The target is a bacterial GIY-YIG domain-containing protein, possibly a single domain of it.

Target sequence: MHYVYVIKSSFYDTRYIGSTDNVLKRITEHNKGKCRYTRGRKPWKLIYQEEYQTRSEAMKREKFLKSGQGRRWLDEKLK

Starting nanobody, numbered sequentially along the chain: QVQLVESGGGLVQAGGSLRLSCAASGFTVRNAIMYWYRQAPGKEREWVAAIFPGGGETRYADSVKGRFTISRDNAKNTVYLQMNSLKPEDTAVYYCNVDLYENGVFKGNYWGQGTQVTVSA

Folding the sequences together gives this model.
């Protein structure tokens, strides 16, 4: 199974969207500072996830959620 | 069933110390991301500290760094918040929170009922 996840910085009004086959491992990596993009705004907390059978489906959804339309969708979903 | 029970709150003078406990049941604290949050009257709940699975890496809000320490005792399945050099602005209800995972998959987020900490000038 593959997942699209949304994490939110505990200090900043900033979200990060990614995809992975192991959400706990990936969030732990973000919080250890292993990802350059998220390292400066630790710590991160999971606020949303979706499950997909394939990596391709998850990556396609991730790309959508990173778009302007996708971010507006998240704003309504996560109010 | 998942339960979190906070204890150790109370009234303390500024400059004093308290140790909060969060007794967990229904899951193993070593395998979860455990958090402390706090909420002062009329304010939004804010994150205070976190402890992560594995090596037990910790993270803190800037307002408490150097004064507060999160830790866990895996044998007692309990998470602690040691609060030193307390200030009146630390007055809040303190909540234990868990992001529970199973086989790397998120299963749920759970809150305790909270424990009151009051710091007098």
């Amino acid at each position: 199974m593959h997942y699209v996840y949304v994490i939110k910085s505990s200090f900043y009004d900033t979200r990060y969207i990614g995809s992975t086959d192991n959400v706990l491992k990936r969030i732990t990596e973000h919080n250890k500072g292993k990802c350059r993009y998220t390292r400066g705004r630790k710590p991160w907390k999971l606020i949303y996830q979706e499950e997909y059978q394939t990596r391709s489906e998850a990556m396609k959804r991730e790309k959508f959620l990173k778009s302007g339309q996708g971010r507006r969708w998240l704003d309504e979903k996560l109010k | 069933q998942v339960q979190l029970v906070e204890s150790g709150g109370g009234l303390v003078q500024a400059g004093g110390s308290l140790r909060l406990s969060c007794a967990a049941s229904g899951f193993t604290v070593r395998n979860a991301i455990m958090y402390w949050y706090r909420q002062a009257p009329g304010k939004e709940r804010e994150w205070v500290a976190a402890i992560f699975p594995g090596g037990g890496e910790t993270r803190y809000a800037d307002s408490v760094k150097g004064r507060f320490t999160i830790s866990r005792d895996n044998a007692k399945n309990t998470v602690y918040l040691q609060m030193n050099s307390l200030k009146p602005e630390d007055t809040a209800v303190y909540y234990c929170n868990v992001d529970l995972y199973e086989n790397g998959v998120f299963k749920g987020n759970y809150w305790g009922q909270g424990t009151q900490v009051t710091v007098s000038a």

All structures and binding effects described here are inferred by computation, not measured.

Round 1 changes the nanobody's Phe52 to Arg in CDR2 and Tyr101 to Leu in CDR3, and predicted affinity falls. In the starting design, which is the baseline, Phe52 rests on the target's Asn31, and Tyr101 on its helical residues Val23 and Leu24. The variant has no reliable pose, so losing aromatic packing is only a plausible cause.

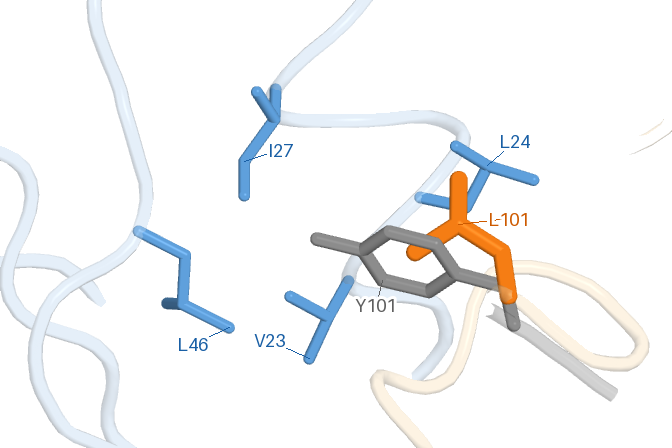
Tyr101 to Leu, overlaid on the baseline pose near target Val23, Leu24, Ile27 and Leu46, with the old side chain gray, the new one orange and the target blue. These views use one predicted model apiece and draw its polar contacts as dashes; the text follows the consensus of the predictions, so the two can differ.

Round 2 takes Tyr35 to Ala in CDR1 and Tyr101 to Glu. The pair is predicted to be damaging, and its placement is uncertain. Alanine probably cannot reach the target's Lys45, which Tyr35 lies against, while glutamate would bring charge to a hydrophobic patch.

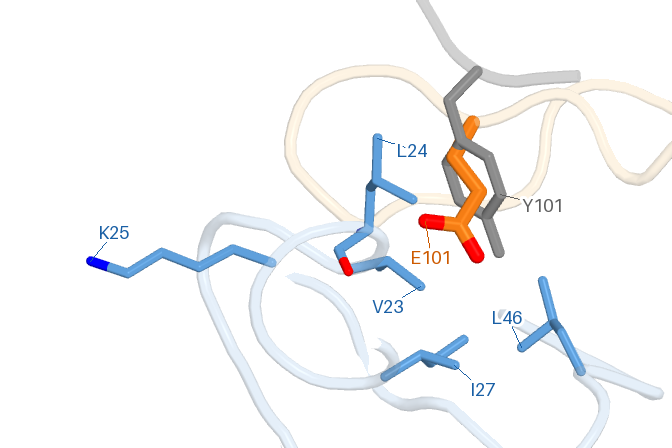
Tyr101 to Glu, overlaid on the baseline pose by target Val23, Leu24 and Ile27.

In round 3, Ile33 to Leu in CDR1 and Tyr101 to His lower predicted affinity. Both original side chains touch the target's Leu24. No dependable complex emerges, but a differently branched chain and a smaller, more polar ring may cover that leucine less well.

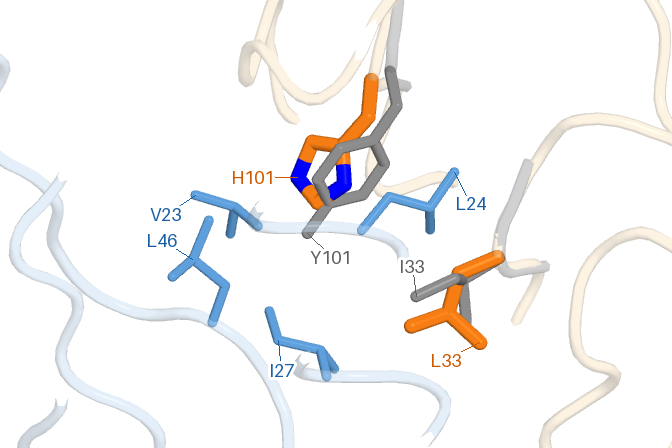
Ile33 to Leu and Tyr101 to His, overlaid on the baseline pose around target Leu24.

Round 4 mutates Pro53 to Ile and Glu57 to Met, both in CDR2, and predicted affinity drops. Pro53 contacts the target's Leu24, and Glu57 its Lys32. The new contacts are unresolved, though the variant gives up both a backbone restraint and an acid beside a lysine.

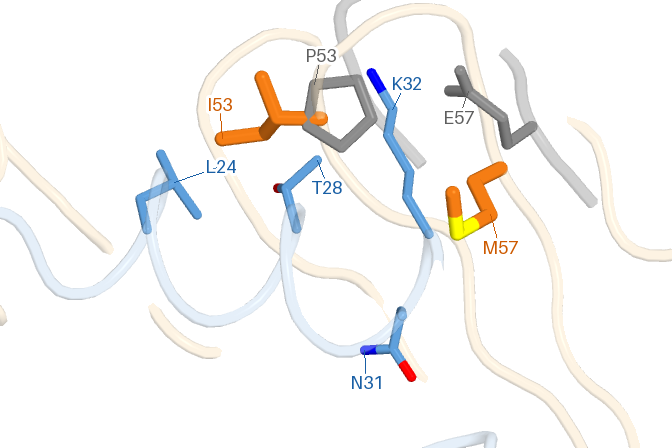
Pro53 to Ile and Glu57 to Met with target Leu24, Thr28, Asn31 and Lys32.

Round 5 pairs Ile33 to Met with Asp99 to Glu in CDR3. This is predicted to be damaging, with no trustworthy pose. Asp99 forms a salt bridge with the target's Lys45, and glutamate keeps the charge but may be too long for it. A more flexible residue against the target's Leu24 could equally be responsible.

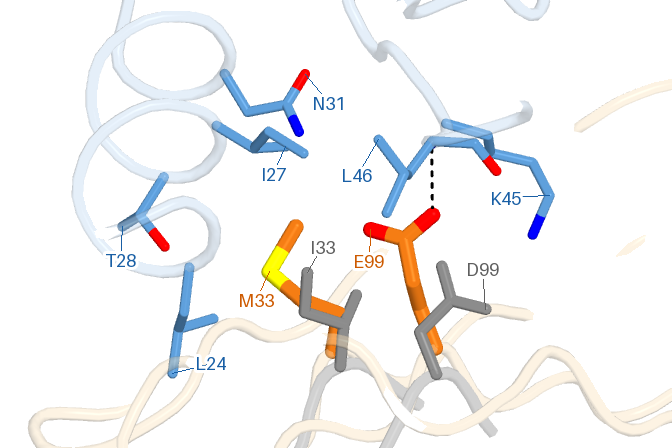
Ile33 to Met and Asp99 to Glu with target Leu24, Asn31 and Lys45.

Round 6 brings Arg59 to Met in CDR2 and Phe106 to Leu in CDR3, and predicted affinity rises sharply. Arg59 hydrogen-bonds to the backbone of the target's Asn31, but holds its positive charge near the target's Lys42. Methionine gives up that bond and lies against Asn31, Lys42 and Pro43, presumably relieving repulsion.

Leu106 no longer packs against the target's Gln49, yet keeps the backbone hydrogen bond to it and the contact with target Leu46. The nanobody's Tyr101 now reaches Leu46 too. Either mutation may drive the gain, and both enter the baseline.

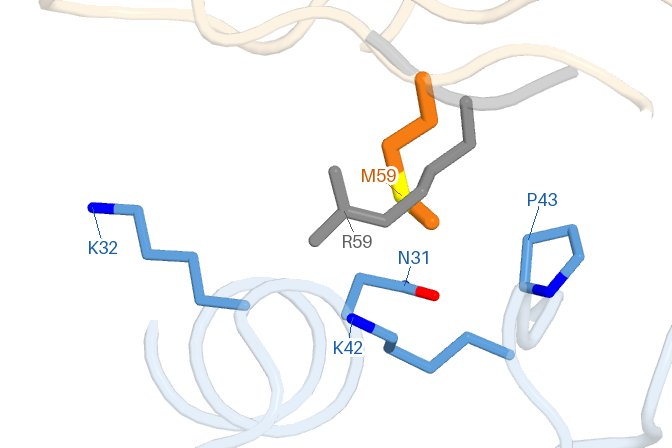
Arg59 to Met among target Asn31, Lys32, Lys42 and Pro43.

Round 7 tries Ile33 to Thr with Val105 to Ser in CDR3, which is predicted to be severely damaging. Threonine only grazes the target's Leu24, and the nanobody's Pro53 loses hold of it as well. Ser105 stays against the target's Tyr3 and adds a hydrogen bond to its Gln49, apparently too little to offset the lost hydrophobic packing.

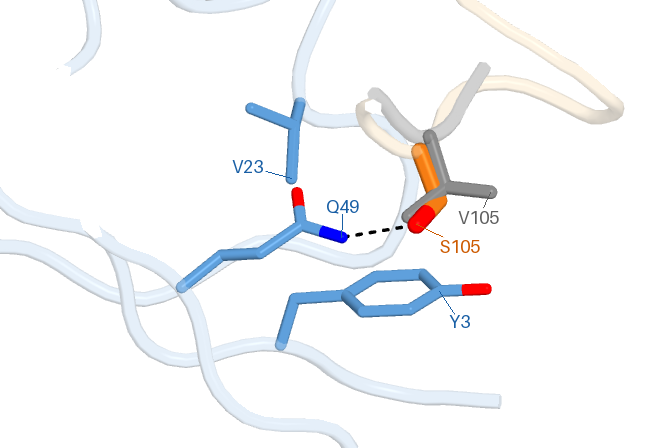
Val105 to Ser beside target Tyr3, Val23 and Gln49.

Round 8 combines Val105 to Ser with Asn109 to Lys, also in CDR3. These are predicted to be tolerated, with essentially no change, and the baseline stands. Ser105 again bonds to the target's Gln49. Asn109 hardly meets the target's Lys45, whereas Lys109 brings a like charge near it and hydrogen-bonds to the backbone of target Leu46, effects that may cancel. Framework Ala61 loses contact with the target's Phe11. The result points toward Thr33 as the liability in round 7.

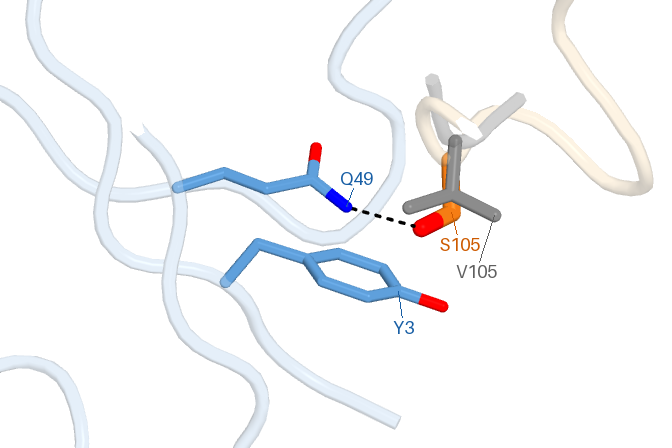
Val105 to Ser with target Tyr3 and Gln49.

In round 9, the mutations are Glu57 to Asp, Gly104 to Gln and Leu106 to Gln. Predicted affinity falls steeply, and the pose is undetermined. In the baseline, Glu57 forms a salt bridge with the target's Lys32, which a shorter acid might miss. Gly104 in CDR3 makes backbone-to-backbone hydrogen bonds with target Val23 and Leu24, where a side chain may not fit. Gln106 would set a polar group against target Leu46.

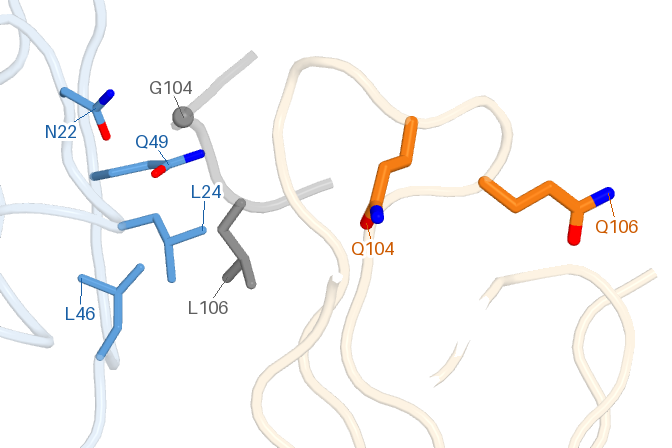
Gly104 to Gln and Leu106 to Gln, overlaid on the baseline pose near target Asn22, Leu24, Leu46 and Gln49.

Round 10 introduces Tyr35 to Phe, Phe52 to Thr and Asn109 to Lys. Together they are predicted to be advantageous, and they become the baseline. Tyr35 has only a marginal contact with the target's Lys45 by now, while Phe35 settles against both Pro43 and Lys45, perhaps fitting their hydrocarbon surfaces better without the hydroxyl. The smaller Thr52 touches target Asn31 and Lys32 instead of Thr28 and Asn31. Lys109 repeats its round 8 contacts.

The surrounding interface shifts too. The nanobody's Ile33 moves from target Leu24 to Asn31, its Pro53 leaves Leu24, and its Met59 leaves Asn31. Framework Tyr37 gains a hydrogen bond to target Ser10, and Ala50 in CDR2 meets target Pro43. No one mutation can be credited.

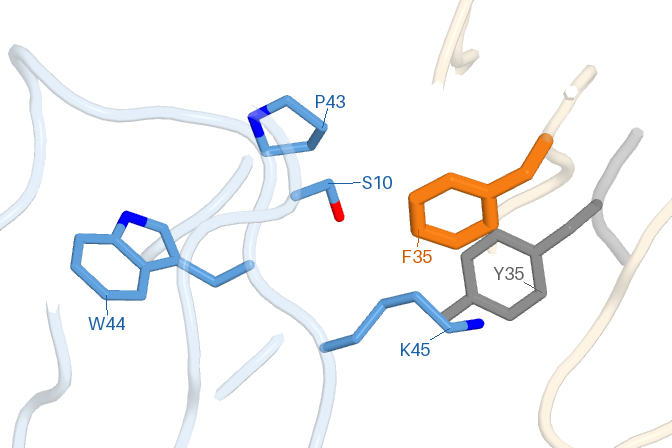
Tyr35 to Phe among target Ser10, Pro43, Trp44 and Lys45.

Round 11 returns to Ile33 to Thr and Val105 to Ser. Predicted affinity rises, and both are carried forward. Thr33 only brushes the target's Asn31, Ser105 keeps the contact with target Tyr3, and the nanobody's Pro53 gains a backbone hydrogen bond to target Lys32. The reversal from round 7 likely reflects context: position 33 has already left target Leu24, so shrinking it no longer sacrifices that packing.

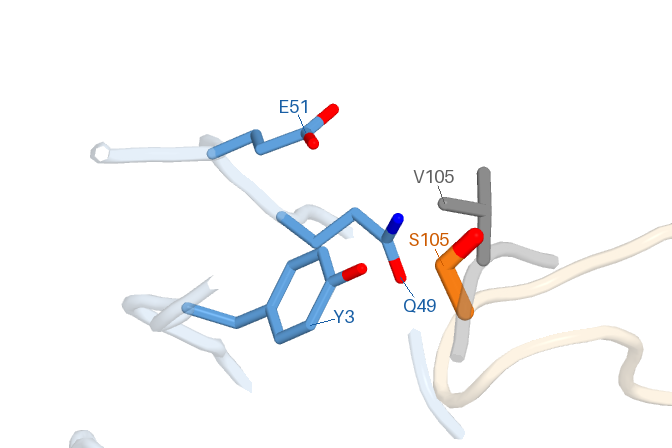
Val105 to Ser near target Tyr3, Gln49 and Glu51.

Round 12 changes Phe35 to Leu and Tyr101 to Met, which is predicted to be highly damaging and leaves no credible pose. Tyr101 now spans the target's Val23, Leu24, Ile27 and Leu46, and Phe35 covers its Pro43 and Lys45. Both replacements are hydrophobic, suggesting that ring shape matters at one site or both.

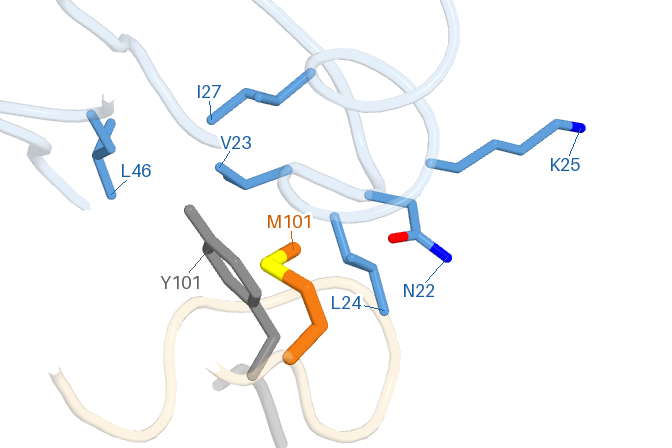
Tyr101 to Met, overlaid on the baseline pose by target Val23, Leu24, Ile27 and Leu46.

With Val98 to Asp in CDR3 and Tyr101 to Met in round 13, predicted affinity plunges. Val98 scarcely reaches the target's Lys45, so its contacts explain little, and the variant cannot be placed reliably. Losing the tyrosine is the common thread with round 12, although aspartate could also disturb the loop.

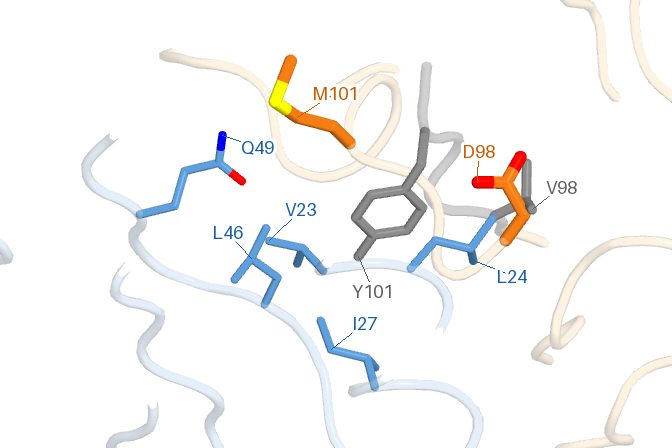
Val98 to Asp and Tyr101 to Met, overlaid on the baseline pose near target Leu24, Ile27 and Leu46.

Round 14 takes Tyr101 to Asp and Ser105 to Thr, and predicted affinity falls heavily, with the binding geometry in doubt. Threonine is a modest change beside the target's Tyr3. The likelier problem is a short, charged residue on the hydrophobic patch that Tyr101 covers.

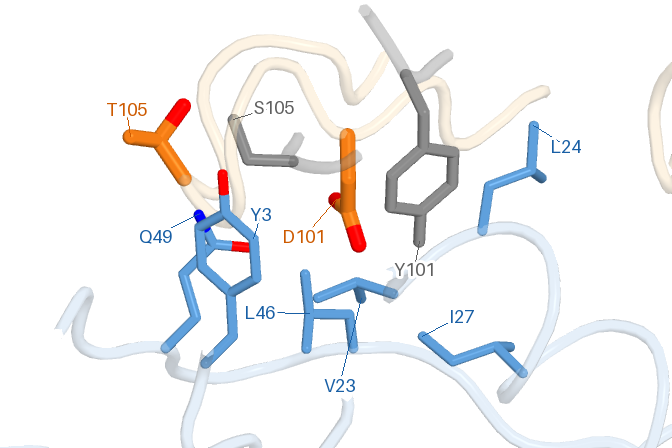
Tyr101 to Asp and Ser105 to Thr, overlaid on the baseline pose with target Tyr3, Val23, Leu24 and Leu46.

Round 15 mutates Asn103 to Lys and Leu106 to Lys, both in CDR3. They are predicted to be strongly damaging, and no convincing complex results. Asn103 makes a backbone hydrogen bond to the target's Tyr3, and Leu106 rests on its Leu46. Lysine may suit that nonpolar contact poorly, and extra positive charge could be unwelcome on a lysine-rich target.

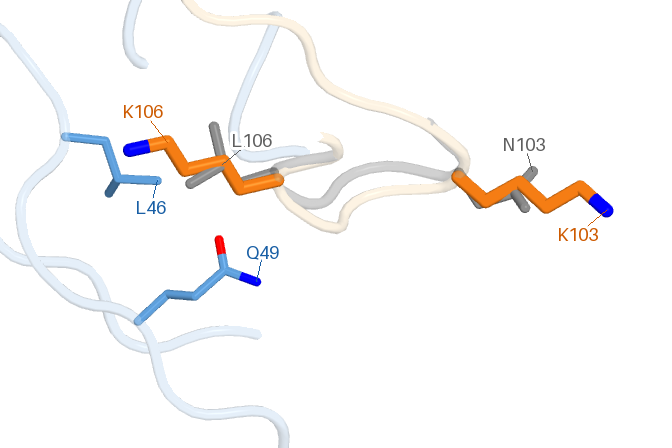
Asn103 to Lys and Leu106 to Lys, overlaid on the baseline pose near target Leu46 and Gln49.

Round 16 makes Asp99 to Gln, Gly104 to Ile and Leu106 to Met. Predicted affinity drops sharply, again without a reliable pose. Glutamine cannot keep the salt bridge to the target's Lys45, isoleucine may crowd the backbone bond to its Val23, and methionine may fit its Leu46 differently. These effects cannot be separated.

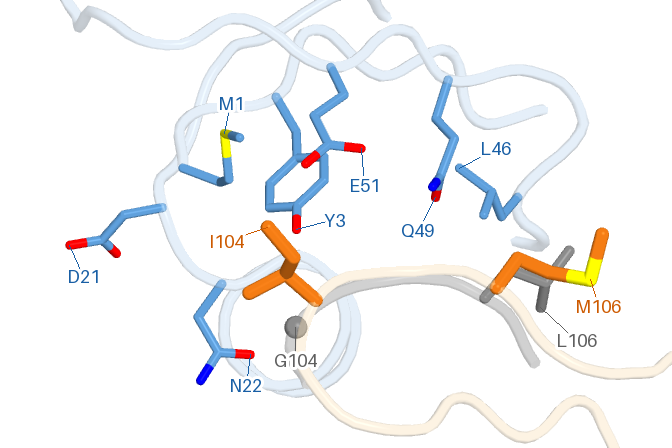
Gly104 to Ile and Leu106 to Met, overlaid on the baseline pose by target Tyr3, Asn22, Leu46 and Gln49.

The best design is that of round 11, with Thr33, Phe35, Thr52, Met59, Ser105, Leu106 and Lys109. It has a confidently modelled interface and far higher predicted affinity than the start.

Final sequence: QVQLVESGGGLVQAGGSLRLSCAASGFTVRNATMFWYRQAPGKEREWVAAITPGGGETMYADSVKGRFTISRDNAKNTVYLQMNSLKPEDTAVYYCNVDLYENGSLKGKYWGQGTQVTVSA

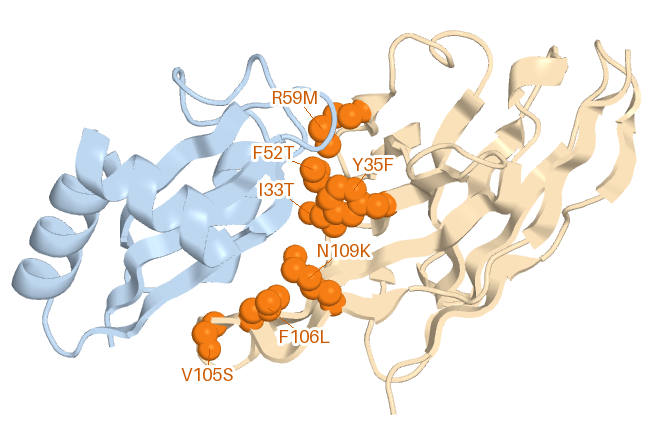
The final complex, with the target pale blue, the nanobody pale orange and the changed side chains as orange spheres.

The predictions favor a binder that covers the target's Val23, Leu24, Ile27 and Leu46 with Tyr101, supported by Leu106 on Leu46. Gly104 and its neighbors supply backbone hydrogen bonds to target Tyr3, Val23 and Gln49. Target Lys45 is best met by the short acid Asp99, a hydrogen bond from Asn97, and the rings of Phe35 and Tyr37.

Along the target's loops, the favored design uses Trp47 against Ser10, Phe11 and Pro43, neutral Met59 against Lys42 and Pro43, and Glu57 in a salt bridge with Lys42. Small polar residues suit nanobody positions 52 and 105, and position 33 once it no longer covers target Leu24.

The predictions argue against replacing Tyr101 or Asp99, adding bulk at Gly104, or putting polar or charged groups at nanobody position 106. Positive charge near target Lys42 also looks unfavorable, though Lys109 is accommodated near target Lys45, where it makes a hydrogen bond. Because mutations always come in groups, these preferences rest on recurring patterns rather than isolated tests.